The target is a DUF1631 family protein from Pseudomonadota, possibly a single domain of it.

Target sequence: MFARKTAAGHAELGERTLKLDLFTRRLLILIDGDRNRDQLQAFLGSHDIGPMLEQLVEHGLIEGDVSGGSGTAPVNGAAATPHSSSDSTGGALPARSAKELEMGRNFIINTLSTFTGPYAHADLMSEALKAPDQASLRELIPRWREALTVATKGKRLEELEQQLLKVI

Starting nanobody, numbered sequentially along the chain: EVQLVESGGGLVQPGGSLRLSCAASGFTFSTTPMAWFRQAPGKEREFVAESESEDTINYGASVVGRFTMSRDDSKNTVYLQMNSLRAEDTAVYYCAARLYERGLLVFVYWGQGTLVTVSS

Folding the sequences together gives this model.
Amino acid sequence: MFARKTAAGHAELGERTLKLDLFTRRLLILIDGDRNRDQLQAFLGSHDIGPMLEQLVEHGLIEGDVSGGSGTAPVNGAAATPHSSSDSTGGALPARSAKELEMGRNFIINTLSTFTGPYAHADLMSEALKAPDQASLRELIPRWREALTVATKGKRLEELEQQLLKVI
Amino acid sequence: EVQLVESGGGLVQPGGSLRLSCAASGFTFSTTPMAWFRQAPGKEREFVAESESEDTINYGASVVGRFTMSRDDSKNTVYLQMNSLRAEDTAVYYCAARLYERGLLVFVYWGQGTLVTVSS
């Protein structure tokens, strides 16, 4: 059974009595019983979630299986409501499925949140969430890159951008 | 339809006070973290304060000790009491709501803003 928040975990999101690190608190938000460890690790990028999970279990904020290693549990949620995938692409952009665009949207938001926190680029994260199609997401790349330049080195940023371009 | 409507902005002298309000509708207010951001001309949007719950309020370093955020769940309204105002507090102040969307906790809704000008 995948990890999920306890009553104490839900309360901690509101009360903040434990002064959890930003990334540990982000992980707590993501734990909802629908994600295995590999899926959670993907949302937090290069930050090792092992110690964070141990901290959350130690404080009684989550329960369930947190020890799943490199298990193959692909995210297979079909979007019930469509981003319409009409073929109004701008020239030579690769075709992307609605699932790929959702992965790209989440990647933009997760990298901004992880590297810059929930506040510094809150408006850009909101724009990424609301972007309706591939072209709109692509338009955010220059601002996304600039935001991350402050927080990460050029080679690391190039790696992140290549990962993003695989899905948008 | 979600609406966030800020009010209470205006012109005030340094050292003065203002109280901003943000009336919210279209979502479950009592369980939603609400925040204030501000944007001065030519600058990026800056975090001011967030009420994650009635008892959990976070402040930006530049305003801690001078600004007080509060919320009234019965009126679906958040407030920002701004004291000891300085010229650098001049900005458009935005109300925002932070919701859980697609596995992410993001500021999804933003108001149109209210202008605060601090000038002698």

The structures and binding effects here are all model predictions, and experiments might show something different.

We begin with L104N, which is predicted to bind far worse than the starting design. The leucine sits in the nanobody's CDR3 loop, against the target's N106 and I109. Asparagine is similar in size but polar. The model cannot place this variant reliably, so we see nothing of what it does there.

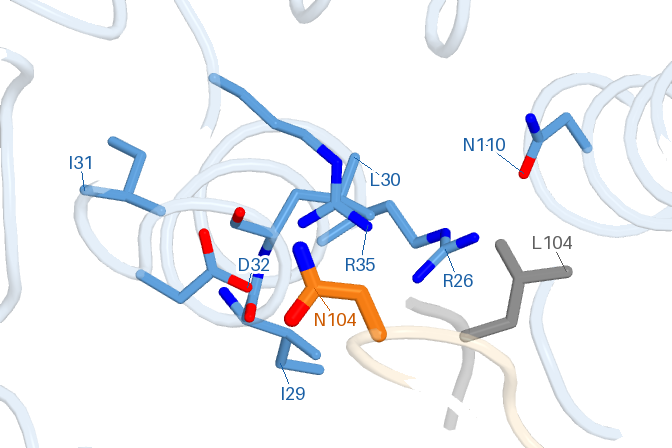
L104N on the earlier pose near target I29, L30 and N110, with the old side chain gray, the new one orange and target residues blue. These views use one predicted model apiece and draw its polar contacts as dashes; only those that persist from model to model count as bonds in the text.

Next comes E52D+T56V+R102K, and predicted binding is much weaker. In CDR2, E52 forms a salt bridge with the target's R16, while T56 has no lasting contact. CDR3's R102 pairs with target E102 and hydrogen bonds to the backbone of target L129. Both charges survive on shorter side chains, so reach might matter, but with no trustworthy pose we cannot blame any one mutation.

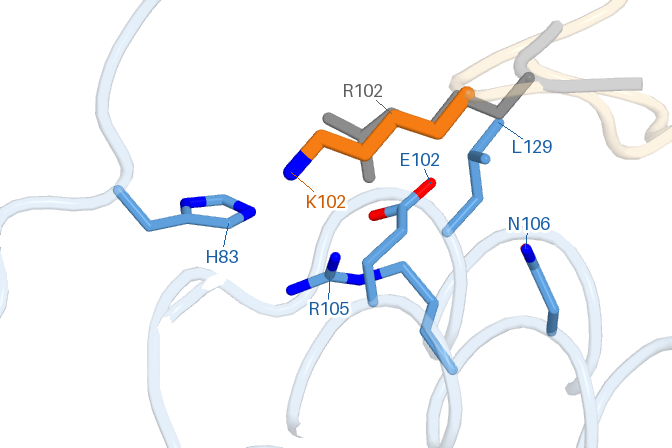
R102K on the earlier pose, with target E102, R105 and L129.

With L104I, predicted binding is essentially unchanged. The nanobody shifts, and isoleucine keeps the contact with target I109 while losing the one with N106. A differently branched hydrophobe seems tolerated, but the starting design remains the running best.

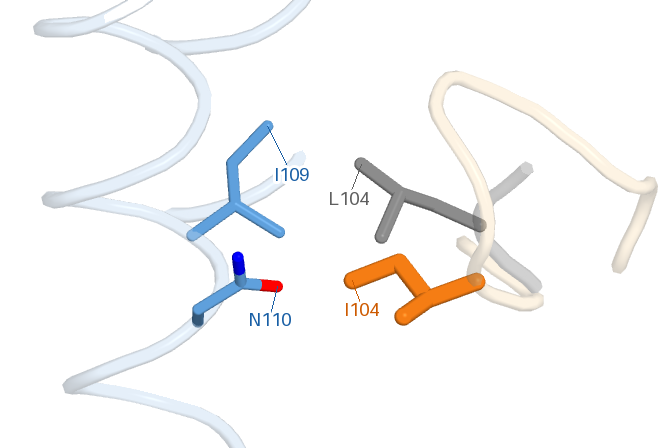
L104I beside target I109 and N110, with the old binder laid onto the new pose.

E101L+L104N is computed to be highly unfavorable. CDR3's E101 rests against target L129, a plausible neighbor for leucine. Yet, as with L104N alone, no dependable pose emerges, so we learn little about position 101.

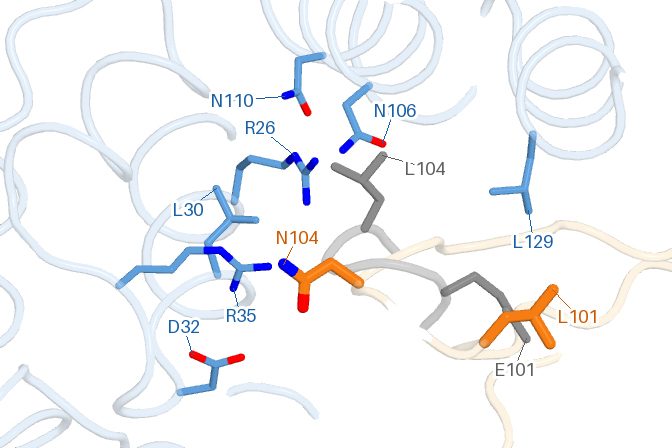
E101L+L104N on the earlier pose, with target N106, N110 and L129.

F107W is predicted to bind much worse. This CDR3 phenylalanine lies against target Y119 and A122, and its backbone hydrogen bonds to target S126. Tryptophan's larger double ring may not fit there, though the variant's placement is too uncertain to show it.

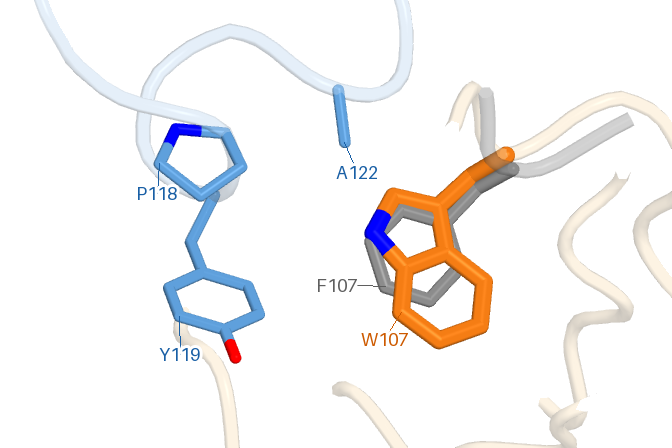
F107W with target P118, Y119 and A122.

Now take its neighbor: V108A is computed to be favorable. Valine touches target L129 and makes a backbone hydrogen bond to target K130. Alanine gives up the first contact and keeps the second, and the pose shifts. Perhaps a smaller side chain lets the loop settle more comfortably. This becomes the running best.

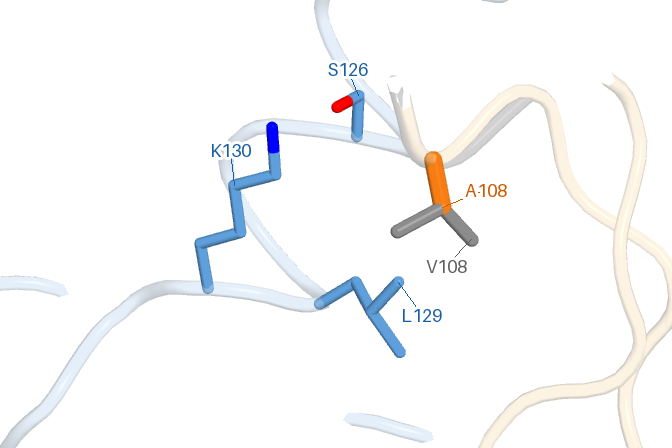
V108A with target S126, L129 and K130.

On that background, E50D weakens predicted binding. At this CDR2 position, both glutamate and aspartate touch target Y119 and hydrogen bond to it. But the nanobody moves, its F107 loses target A122, and its A108 loses the bond to target K130. Aspartate is one carbon shorter, so holding the tyrosine may pull CDR3 out of place.

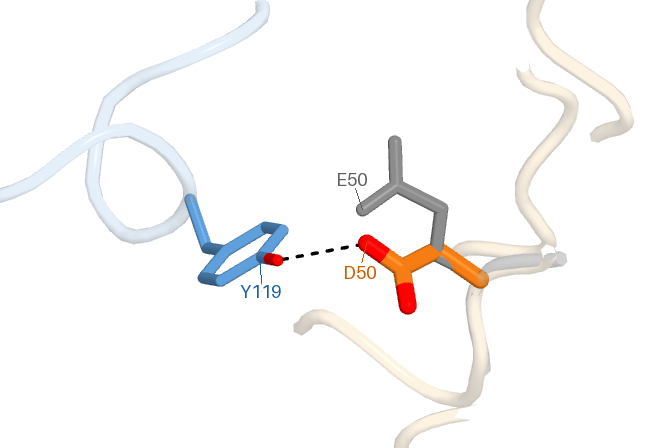
E50D beside target Y119, with the old binder laid onto the new pose.

For R98V+R102Q, predicted binding falls sharply. CDR3's R98 only grazes target P118 and Y119, while R102 now lies against target E102 and R105. Two positive charges go at once, and without a reliable pose we cannot separate their effects.

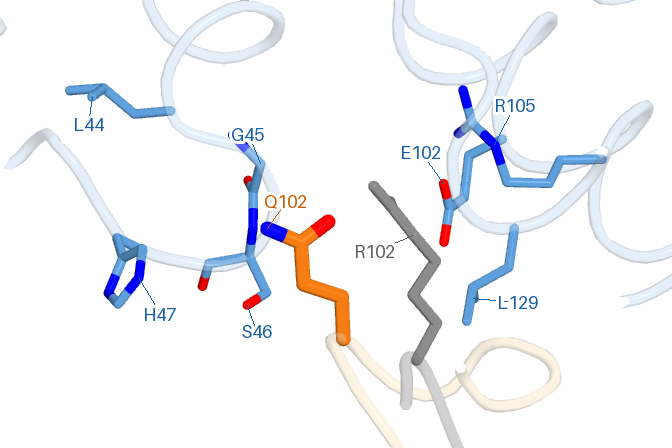
R102Q on the earlier pose, with target E102, R105 and L129.

F107Y is computed to be strongly unfavorable, and the model settles on no convincing complex. Tyrosine adds just a hydroxyl to the ring that meets target Y119 and A122. Together with the tryptophan result, this suggests little tolerance for added bulk or polarity.

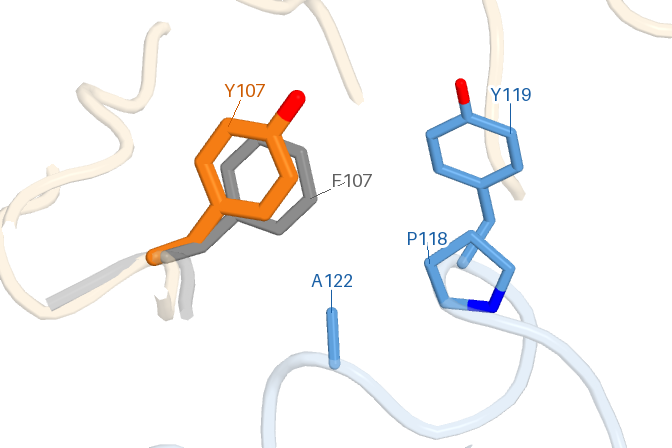
F107Y on the earlier pose, with target P118, Y119 and A122.

The next step, L99M+L104N, is predicted to bind better. Neither leucine nor methionine at CDR3 position 99 holds a steady contact with the target. The nanobody's N104 keeps the packing on target I109 and hydrogen bonds to target N106, one amide meeting another. Remember that L104N fared badly twice before. It now has both M99 and A108 for company, and either might help shape the loop, though the contacts don't tell us. Both mutations join the running best.

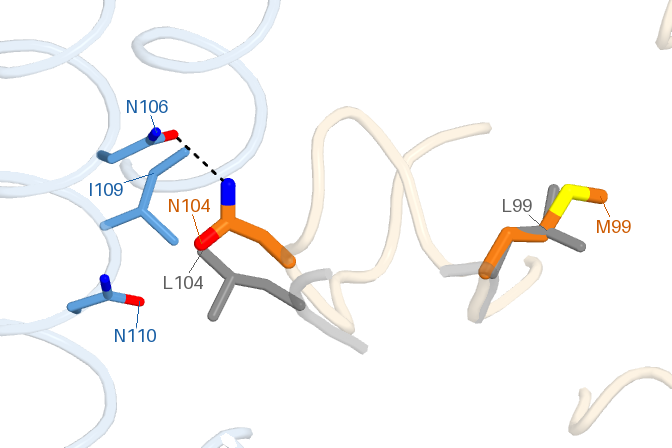
L99M+L104N with target N106, I109 and N110, the old binder laid onto the new pose.

F107Y+Y109S leaves predicted binding far weaker. The nanobody's Y107 still meets target Y119 and A122, and gains a backbone hydrogen bond to target S126. Serine at CDR3 position 109 loses the tyrosine's faint touch on target K130, and in the shifted pose A108 loses its bond to that lysine too. That loss may contribute, but F107Y was already costly alone.

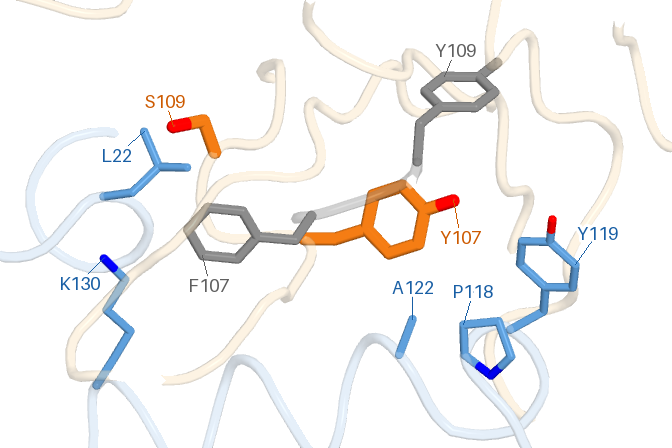
F107Y+Y109S with target Y119, A122 and K130.

R102L is predicted to bind far worse, with no credible pose. In the running best, this arginine makes a salt bridge with target E102 and leans on target R105 and L129. Leucine would remove the like-charge pairing with R105, but also the salt bridge. Since even the lysine variant fared badly, arginine's length and broad charged tip may both count.

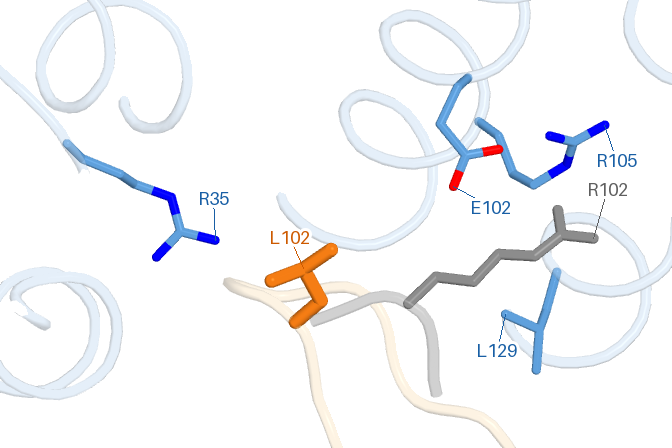
R102L on the earlier pose, with target E102, R105 and L129.

E50Q+R98T is computed to be very unfavorable. Glutamine keeps glutamate's length but lacks its charge, which could weaken the hydrogen bond to target Y119. Threonine replaces an arginine that only brushes target P118 and Y119. The variant cannot be placed with confidence, and either mutation could be responsible.

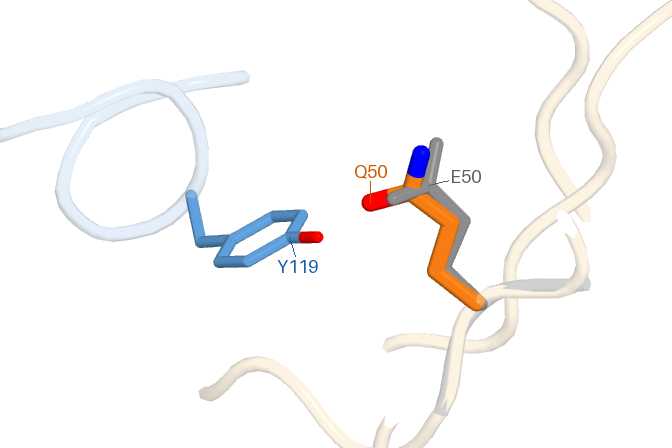
E50Q on the earlier pose, beside target Y119.

With E52K+E54P+E101L, predicted binding is stronger. By now the nanobody's E52 has no salt bridge and only skims target Y119, whereas K52 pairs with target E15. In CDR2, P54 lightly touches target H59, where the glutamate had no steady partner. L101 keeps the contact with target L129, now hydrophobe against hydrophobe. The pose shifts, bringing CDR1's T31 onto target T6 and its P33 onto target A7 and A8. Shedding three negative charges may suit a site containing acidic residues, but no mutation is isolated. All three enter the running best.

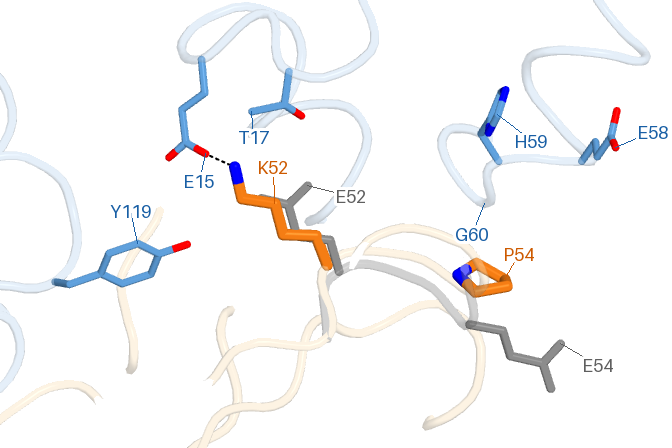
E52K+E54P with target E15, H59 and Y119, the old binder laid onto the new pose.

E50L+P54A+L105F is predicted to bind much worse. Leucine at 50 cannot hydrogen bond to target Y119, and alanine replaces the proline near target H59. CDR3's L105 nestles against target A7, H10 and A11, where phenylalanine may be too bulky. With no reliable pose, these remain possibilities.

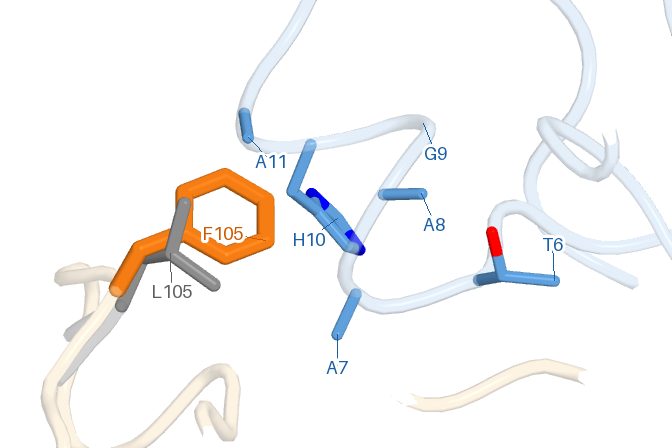
L105F on the earlier pose, with target A7, H10 and A11.

So the best design overall carries E52K+E54P+L99M+E101L+N104 in place of L104, along with V108A. It is predicted to bind far better than the start, with moderate confidence in the modelled interface.

Final sequence: EVQLVESGGGLVQPGGSLRLSCAASGFTFSTTPMAWFRQAPGKEREFVAESKSPDTINYGASVVGRFTMSRDDSKNTVYLQMNSLRAEDTAVYYCAARMYLRGNLVFAYWGQGTLVTVSS

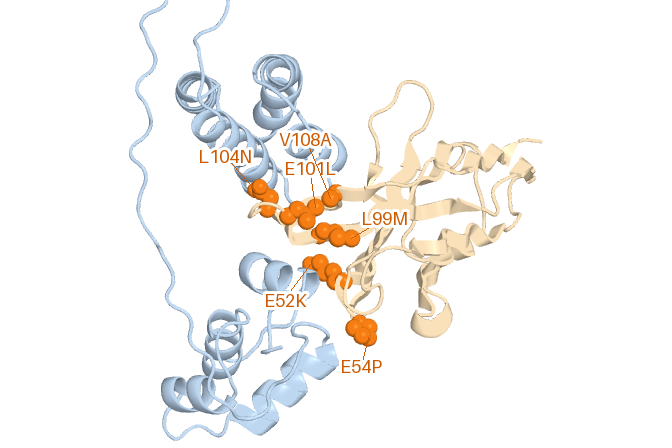
The whole final complex, with the target pale blue, the nanobody pale orange and side chains that differ from the start as orange spheres.

What does this target want? The predictions favor aromatic packing around its Y119 and A122, supplied by the nanobody's F107 and framework residues F37, F47 and W110, with glutamate at 50 hydrogen bonding to the tyrosine. They favor arginine at 102 facing target E102, and a small residue at 108, whose backbone bonds to target K130.

The best design also offers K52 and R98 to target E15, L101 and V106 to target L129, and L105 to target A7, H10 and A11, though their individual contributions are untested. Position 104, against target I109, accepts leucine or isoleucine, while asparagine is favored only alongside M99 and A108.

The predictions argue against enlarging F107, shortening E50 or replacing R102. Variants that remove E50's charge or replace R98 also fare poorly, though always with other mutations present.